# Editing a nanobody against a putative Se/S carrier protein

The target is the putative Se/S carrier protein-like domain-containing protein of Ligilactobacillus salivarius.

Target sequence: MKKQPFTMIVFNSTHAAIEASEILKNNKQVNRIVNTPGKIENGCGLSIYVNDTNIDKITEPIQSFFDDKKVKAIYSGEKEGLSRSYTLVKEI

Starting nanobody, numbered sequentially along the chain: QVQLQESGGGLVQAGGSLRLSCAASGTDLGFYDIGWYRQAPGKQREWVAGIDIEGDTYYADFVKGRFTISRDNAKNTVFLQMNSLKPEDTAVYYCNRVDDDGGTPSGPWGKGTQVTVSS

Structure prediction before any mutation:
Amino acid sequence: MKKQPFTMIVFNSTHAAIEASEILKNNKQVNRIVNTPGKIENGCGLSIYVNDTNIDKITEPIQSFFDDKKVKAIYSGEKEGLSRSYTLVKEI
Amino acid sequence: QVQLQESGGGLVQAGGSLRLSCAASGTDLGFYDIGWYRQAPGKQREWVAGIDIEGDTYYADFVKGRFTISRDNAKNTVFLQMNSLKPEDTAVYYCNRVDDDGGTPSGPWGKGTQVTVSS
């Protein structure tokens, strides 16, 4: 299978994820709200999935969410078929 | 509570077609990869097809070229178009959310929909 890199931003609340997703869309950053994978989070939650690896550019429009501790973590990852692997980049 | 309702099954002659639907409540299917699975009498449930959050599709070798998975996130529904059906496709068909482990189902199962292909 071909490997596809991505960025995942994990949020502390579903409200934060939804709010951040709208900000990113308004800034022309294609993103998807996804369920936070169980293997990287102990509870239920939502995350933002971006098919892009430029983390600084992706996160710039939502920098206040980091300052306010609404973001829990940033992962980079690779997707191969229906399987994904995750590498922690930053924990807030 | 998550509820999945499969429909669209029935009795069809070999070579025929059916379109299965999977409607969800209590969950947003757009947040997940989604899979179709089937279970024939006396056999283990097996993966048939998957569609990821980006819309890419994946198929088991035994159905390649005959089945097409799709989704309509606005309707919270996933479909399986089944063409060129064979008697060995006879099974109860289920959909489920995938837990990011190569097609491993993660949620509660629905009742399924029976597909019976006569020779």
């Amino acid at each position: 299978m071909k490997k596809q890199p991505f960025t995942m931003i994990v949020f502390n609340s579903t409200h934060a994820a939804i709010e951040a997703s709208e900000i990113l869309k308004n800034n022309k950053q294609v993103n998807r709200i996804v369920n936070t994978p169980g293997k990287i989070e102990n509870g239920c939650g939502l995350s933002i999935y971006v098919n892009d690896t430029n983390i600084d550019k992706i996160t710039e429009p939502i920098q206040s969410f980091f300052d306010d501790k609404k973001v829990k973590a940033i992962y980079s990852g690779e997707k191969e078929g229906l399987s994904r692997s995750y590498t922690l980049v930053k924990e807030i | 509570q998550v509820q999945l309702q499969e429909s669209g099954g029935g009795l069809v002659q070999a070579g025929g077609s059916l379109r299965l639907s999977c409607a969800a409540s209590g969950t947003d299917l757009g947040f997940y990869d989604i899979g179709w699975y089937r279970q024939a009498p006396g056999k283990q449930r097996e993966w048939v097809a998957g569609i990821d959050i980006e819309g890419d599709t994946y198929y088991a070798d035994f159905v390649k070229g005959r089945f097409t998975i799709s989704r309509d996130n606005a309707k919270n529904t996933v479909f399986l178009q089944m063409n060129s059906l064979k008697p060995e496709d006879t099974a109860v068909y289920y959909c489920n959310r995938v837990d990011d482990d190569g097609g491993t189902p993660s949620g509660p199962w629905g009742k399924g929909t029976q597909v019976t292909v006569s020779s």

All structures and changes in binding described here are computed predictions, and none has been confirmed by measurement.

## Trial 1: D100A

Does the binder's CDR3 need Asp100, which hydrogen-bonds to target Tyr86?

Result: The ranking barely moves, and the starting design remains the baseline. Ala100 loses that bond but lies against target Arg84 and bonds to it through the backbone, which may compensate.

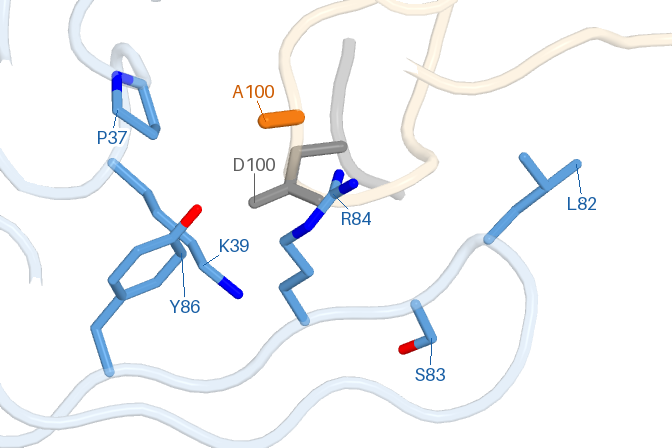
D100A near target Lys39, Arg84 and Tyr86, with the old side chain gray, the new one orange and target residues blue. Throughout, dashed lines are the polar contacts of just the one model drawn; the description keeps to bonds found in a majority of the models.

## Trial 2: Y32D

Tyr32 in CDR1 rests against target Asn35 and hydrogen-bonds to it. Can a short, acidic residue do that job?

Result: Y32D is expected to help and joins the baseline. Asp32 keeps both interactions, so the ring appears dispensable. The gain may be indirect, as binder Asp100 now engages target Lys39, though binder Asp101 loses its salt bridge there.

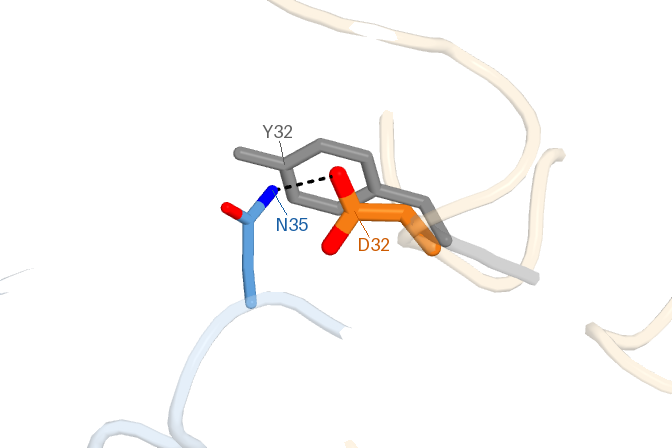
Y32D beside target Asn35.

## Trial 3: Y58N

In CDR2, Tyr58 touches target Met1, Gly81 and Leu82 and hydrogen-bonds to Lys79. What happens with a smaller polar side chain?

Result: The modelled interaction gets much weaker. Asn58 retains only Leu82, probably because it lacks the reach and flat surface of tyrosine.

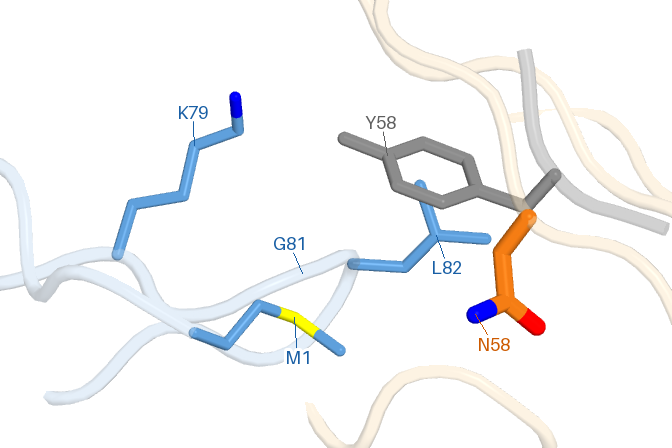
Y58N with target Met1, Lys79, Gly81 and Leu82.

## Trial 4: F31H, D52S, Y58D

Phe31 in CDR1 covers target Ile33, Val34, Asn35 and Leu46, while Asp52 in CDR2 forms a salt bridge with target Lys79. How does replacing both, along with Tyr58, fare?

Result: The calculation strongly disfavors the combination. His31 keeps most contacts, but Ser52 cannot form the salt bridge and Asp58 reaches only target Leu82. Given trial 3, losing Tyr58 could explain much of the drop.

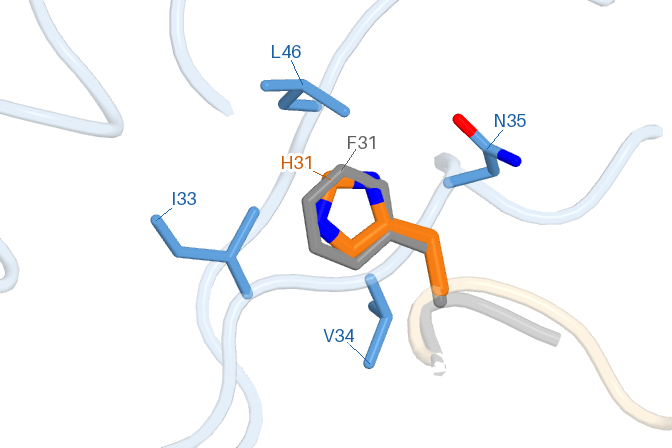
F31H against target Ile33, Val34, Asn35 and Leu46.

## Trial 5: D33L, D52Y, I53S

Asp33 in CDR1 touches target Leu82 and pairs with Arg84, much as binder Asp52 pairs with Lys79. Ile53 in CDR2 sits against target Val34, Tyr49 and Arg84. Can the two acids turn bulky and neutral while the isoleucine turns polar?

Result: This design ranks far worse, and no reliable binding arrangement emerges. Removing two salt bridges and a hydrophobic side chain together is a plausible cause.

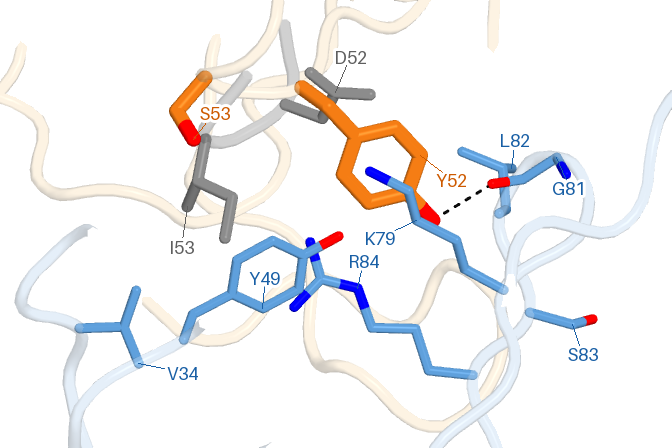
D52Y and I53S with target Val34, Tyr49, Lys79 and Arg84.

## Trial 6: F31Y, D32N, G103Y

Phe31 lies along target residues 33 to 35, Asp32 bonds to target Asn35, and Gly103 in CDR3 grazes target Leu82. What do two conservative edits and an added ring achieve?

Result: The calculation shows no clear preference, so the baseline stands. Tyr31 and Asn32 reproduce the old contacts, and Tyr103 leans on target Leu82. Small gains and losses elsewhere may cancel.

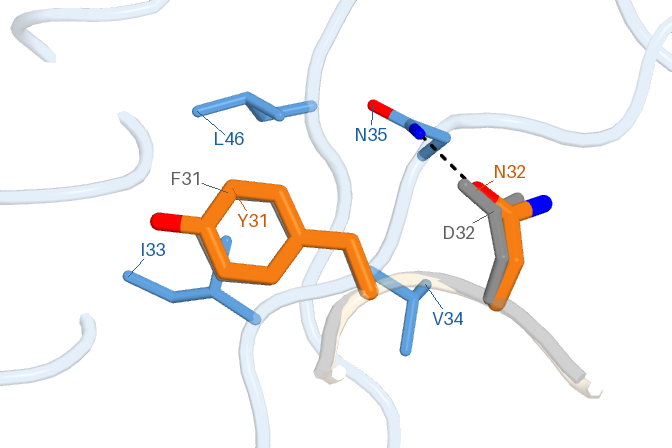
F31Y and D32N near target Ile33, Val34, Asn35 and Leu46.

## Trial 7: D33Q, G50Y, I53F

Asp33 pairs with target Arg84, Gly50 in CDR2 just brushes target Leu82, and Ile53 meets target Val34, Tyr49 and Arg84. Do larger side chains suit these positions?

Result: Together they are expected to hurt. Tyr50 reaches target Leu82, but Phe53 misses Tyr49 and Gln33 offers Arg84 only a hydrogen bond. The lost charge pairing is one suspect.

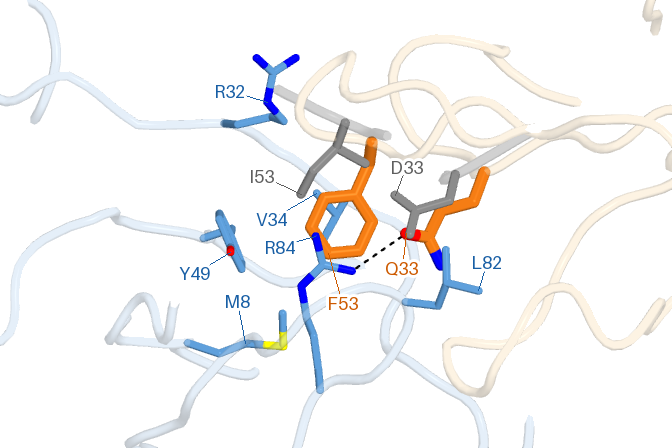
I53F and D33Q with target Arg32, Val34, Tyr49, Leu82 and Arg84.

## Trial 8: I53L, Y58H, D100S

In this baseline, Asp100 forms a salt bridge with target Arg84 and hydrogen bonds with Lys39 and Tyr86. What if it becomes serine, Ile53 beside target Val34 becomes leucine, and Tyr58 gets a smaller ring?

Result: The variant is expected to be a much weaker binder. Leu53 preserves its contacts, so the other edits look more responsible. His58 loses target Met1 and Lys79, while Ser100 gives up the salt bridge and the bonds to Lys39 and Tyr86.

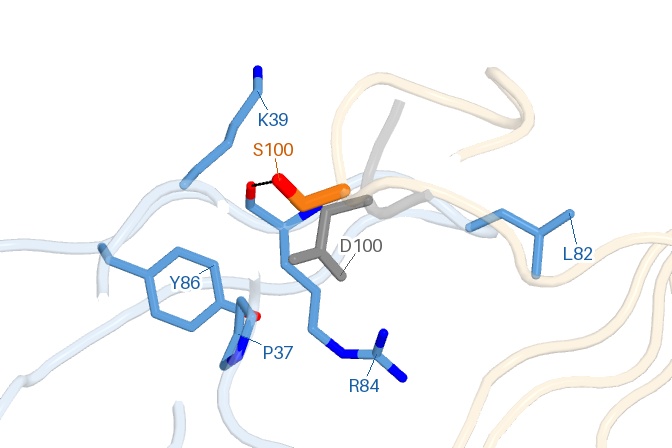
D100S near target Lys39, Arg84 and Tyr86.

## Trial 9: E54Y, Y58I, R97H

Glu54 in CDR2 touches target Arg32 and Tyr49 and bonds to Asn51, whereas Arg97 in CDR3 only skims target Asn35. Can both change alongside Tyr58?

Result: The design ranks far worse, with no dependable model of the complex. Isoleucine lacks the ring and hydroxyl of Tyr58, a likely cost, though the other edits may contribute.

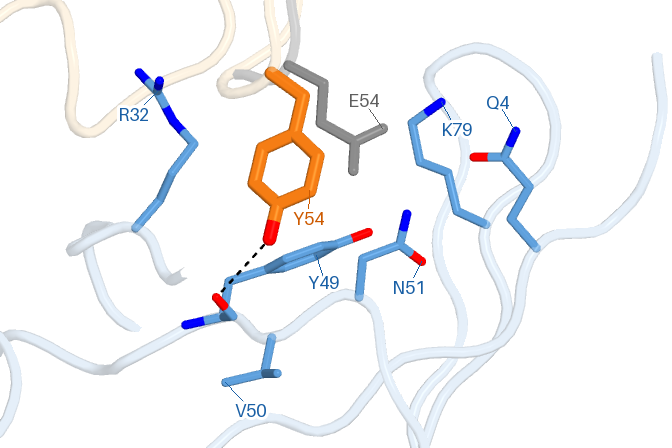
E54Y among target Arg32, Tyr49, Asn51 and Lys79.

## Trial 10: D28K, F31Y, I53F

Asp28 in CDR1 has no lasting contact with the target, while Phe31 and Ile53 both touch target Val34. What comes of reversing that charge and enlarging the other two?

Result: The modelled interaction gets stronger, and all three edits enter the baseline. Tyr31 keeps its backbone bond to target Asn35, Phe53 adds packing against target Arg32, and Lys28 stays uninvolved. Binder Glu54 gains a hydrogen bond to target Tyr49, and binder Asp56 pairs with Lys79. Broader CDR2 contact may explain the gain, but no edit is isolated.

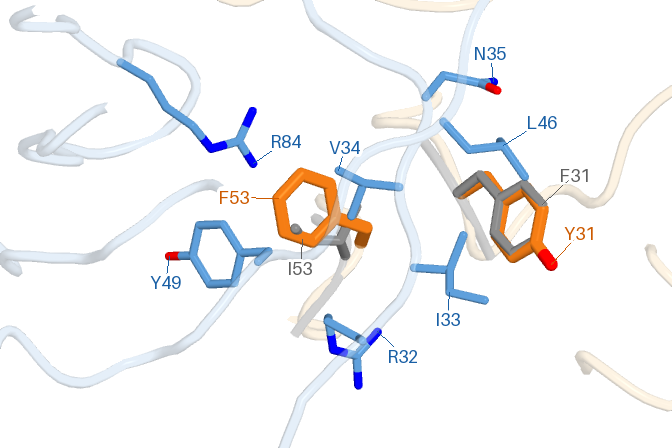
F31Y and I53F with target Arg32, Ile33, Val34, Asn35, Leu46 and Tyr49.

## Trial 11: Y31E, R97Y, G102Y

Tyr31 covers target Ile33, Val34 and Leu46, and Arg97 sits at the fringe. Gly102 in CDR3 bonds through its backbone to target Leu82 and Ser83. How do an acid and two new rings fare?

Result: The calculation disfavors them. Glu31 gains a salt bridge with target Arg32 but abandons the hydrophobic patch. Tyr102 touches Leu82 without the backbone bonds, and Tyr97 finds no steady partner. The new contacts seemingly cannot repay the losses.

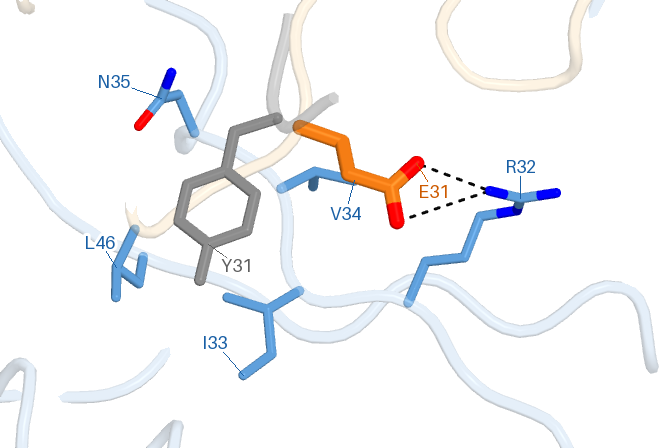
Y31E near target Arg32, Ile33, Val34, Asn35 and Leu46.

## Trial 12: Y31H, D33R, D101N

Tyr31 reaches target Leu46, Asp33 pairs with target Arg84, and Asp101 in CDR3 lightly touches target Leu82 and Ser83. What follows from a smaller ring and a more positive surface?

Result: These edits are expected to hurt. Arg33 bonds to the backbone of target Leu82 but brings positive charge close to Arg84, probably a penalty. His31 loses target Leu46, while Asn101 picks up a bond to target Lys39.

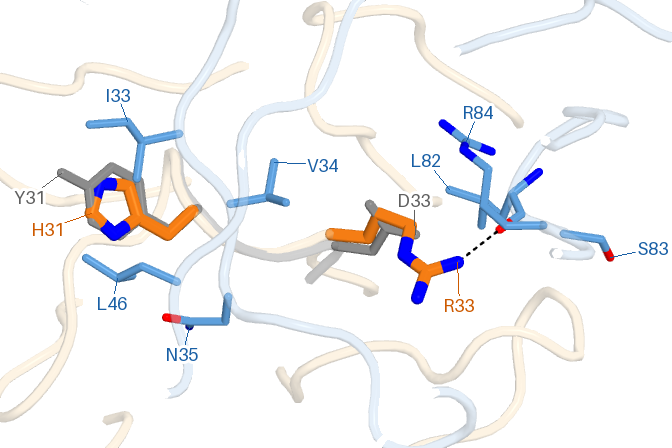
Y31H and D33R with target Ile33, Val34, Leu46, Leu82 and Arg84.

## Trial 13: Y31L, G50R, G103L

Gly50 and Gly103 both hover near target Leu82. Can they take side chains while Tyr31, on the target's Ile33 and Leu46 patch, loses its ring?

Result: The design ranks worse. Both former glycines now contact target Leu82, but binder Asp33 and framework Trp47 lose it, suggesting crowding. Arg50 also puts like charge near target Arg84, and Leu31 falls short of Leu46.

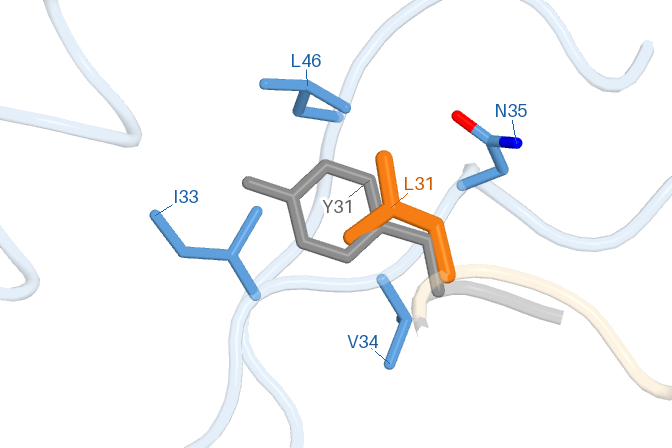
Y31L against target Ile33, Val34, Asn35 and Leu46.

## Trial 14: D33Y

Asp33 touches target Leu82 and forms a salt bridge with Arg84. Could an aromatic ring serve there instead?

Result: This edit alone makes the modelled interaction much weaker. Tyr33 still meets Leu82, but its salt bridge is gone. Binder Asp52 and Glu54 pair with Arg84 instead, apparently without making up for it. Both charge and small size probably matter at position 33.

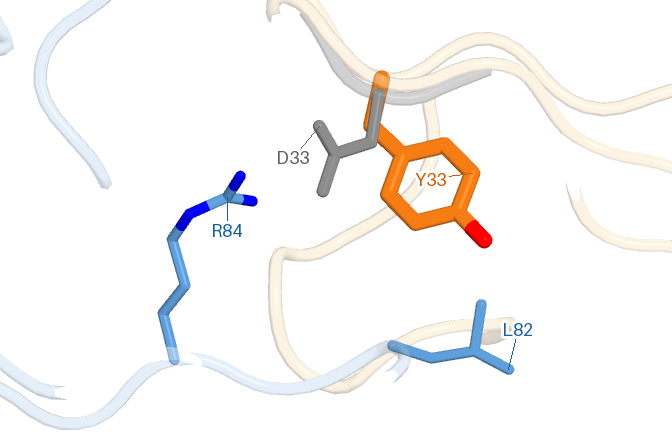
D33Y beside target Leu82 and Arg84.

## Trial 15: Y58W

Tyr58 spans target Met1, Gly81 and Leu82 and bonds to Lys79. Is a larger aromatic a good substitute?

Result: Y58W is expected to give a weaker binder. Trp58 keeps Gly81 and Leu82 but loses Met1 and the Lys79 bond. With trial 3, this suggests that tyrosine's particular shape and hydroxyl count for more than bulk.

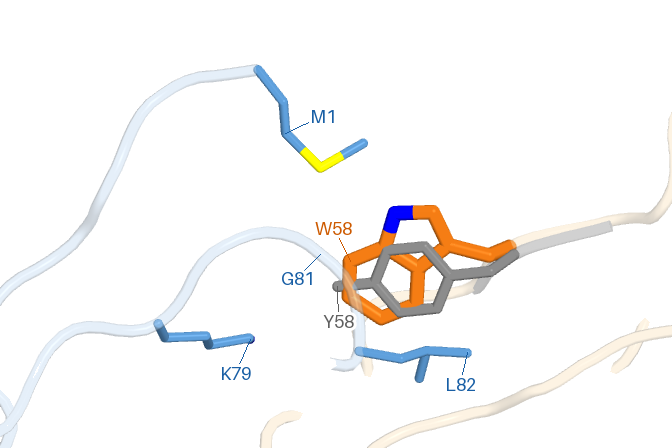
Y58W with target Met1, Lys79, Gly81 and Leu82.

## Trial 16: G103V

Gly103 makes only glancing contact with target Leu82. What does a small hydrophobic side chain do here?

Result: G103V is strongly disfavored by the calculation. Val103 makes no stable contact, and binder Trp47, Asp52 and Asp100 each lose an interaction. Tyrosine was tolerated here within trial 6, so size alone is an unlikely cause. Valine's branching next to the backbone may distort the loop.

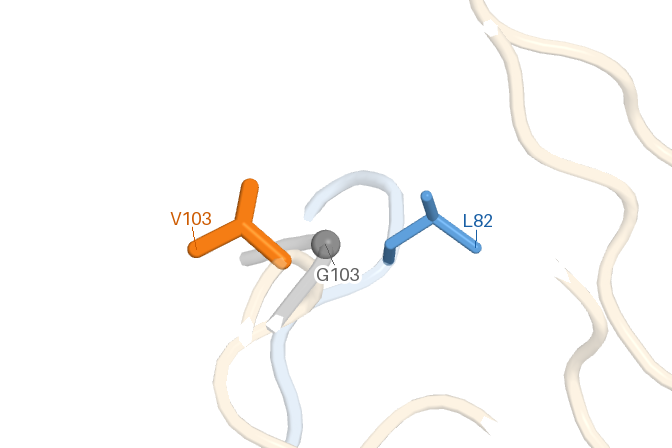
G103V near target Leu82.

## Trial 17: G30D, D99L, P105G

Gly30 in CDR1 grazes target Ile33. In CDR3, Asp99 brushes target Leu82 and Pro105 has no consistent partner. Do such peripheral positions matter?

Result: The trio is favored by the calculation and becomes part of the baseline. Asp30 lies loosely near target Arg32, Leu99 still only brushes Leu82, and Gly105 stays out of contact. Binder Tyr31 regains packing on target Asn35, while binder Asp56 loses its salt bridge. These contacts do not clearly explain the improvement.

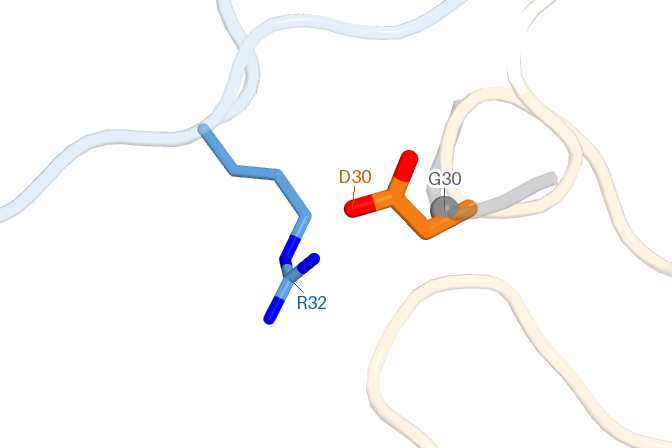
G30D near target Arg32.

## Trial 18: Y31F, D33S, G50L

Tyr31 lies along the target's Ile33 strand, Asp33 pairs with target Arg84, and Gly50 sits near target Leu82. What if the binder drops the hydroxyl, drops the charge and adds a leucine?

Result: The design ranks far worse. Phe31 keeps most contacts and Leu50 reaches target Leu82, but Ser33 no longer engages the target. Binder Tyr58 also loses its bond to Lys79. The drop fits the other trials that removed Asp33, although Leu50 may share the blame.

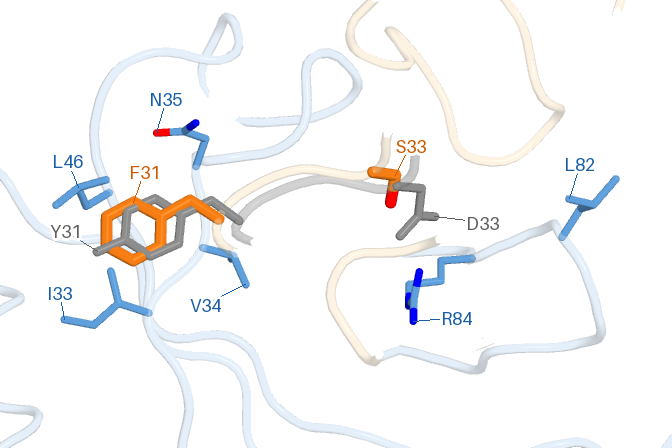
Y31F and D33S with target Ile33, Val34, Leu46, Leu82 and Arg84.

## The best design

The overall best comes from trial 17 and carries D28K, G30D, F31Y, Y32D, I53F, D99L and P105G. It ranks far better than the start, and its interface is predicted with confidence.

Its sequence: QVQLQESGGGLVQAGGSLRLSCAASGTKLDYDDIGWYRQAPGKQREWVAGIDFEGDTYYADFVKGRFTISRDNAKNTVFLQMNSLKPEDTAVYYCNRVLDDGGTGSGPWGKGTQVTVSS

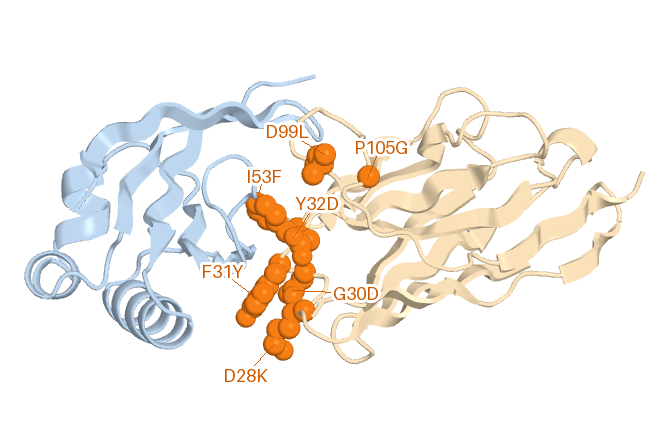
The whole final complex, with the target pale blue, the binder pale orange and side chains that differ from the start as orange spheres.

## What this target wants from a binder

The predictions favor acidic residues facing the target's positive charges and aromatic rings on its hydrophobic patches. The firmest evidence, from single edits, supports binder Asp33 opposite target Arg84 and binder Tyr58 spanning target Met1, Lys79, Gly81 and Leu82. Every design replacing either ranks worse.

In CDR1, the calculation favors phenylalanine or tyrosine at position 31, covering target Ile33, Val34 and Leu46 while its backbone bonds to Asn35. Position 32 does well with a short hydrogen-bonding side chain, with aspartate preferred over tyrosine.

In CDR2, the best model pairs Asp52 with target Lys79, sets hydrophobic Phe53 against target Val34 and Tyr49, and bonds Glu54 to Tyr49 and Asn51. In CDR3, Asp100 engages target Arg84 and Tyr86, and the Gly102 backbone bonds to Leu82 and Ser83. These preferences are less certain, since they rest on combined edits and D100A was neutral in the starting design.

The predictions argue against valine at position 103 and, more tentatively, against bulk at position 50, positive charge near target Arg84, and extra packing on target Leu82 that costs existing salt bridges or backbone bonds.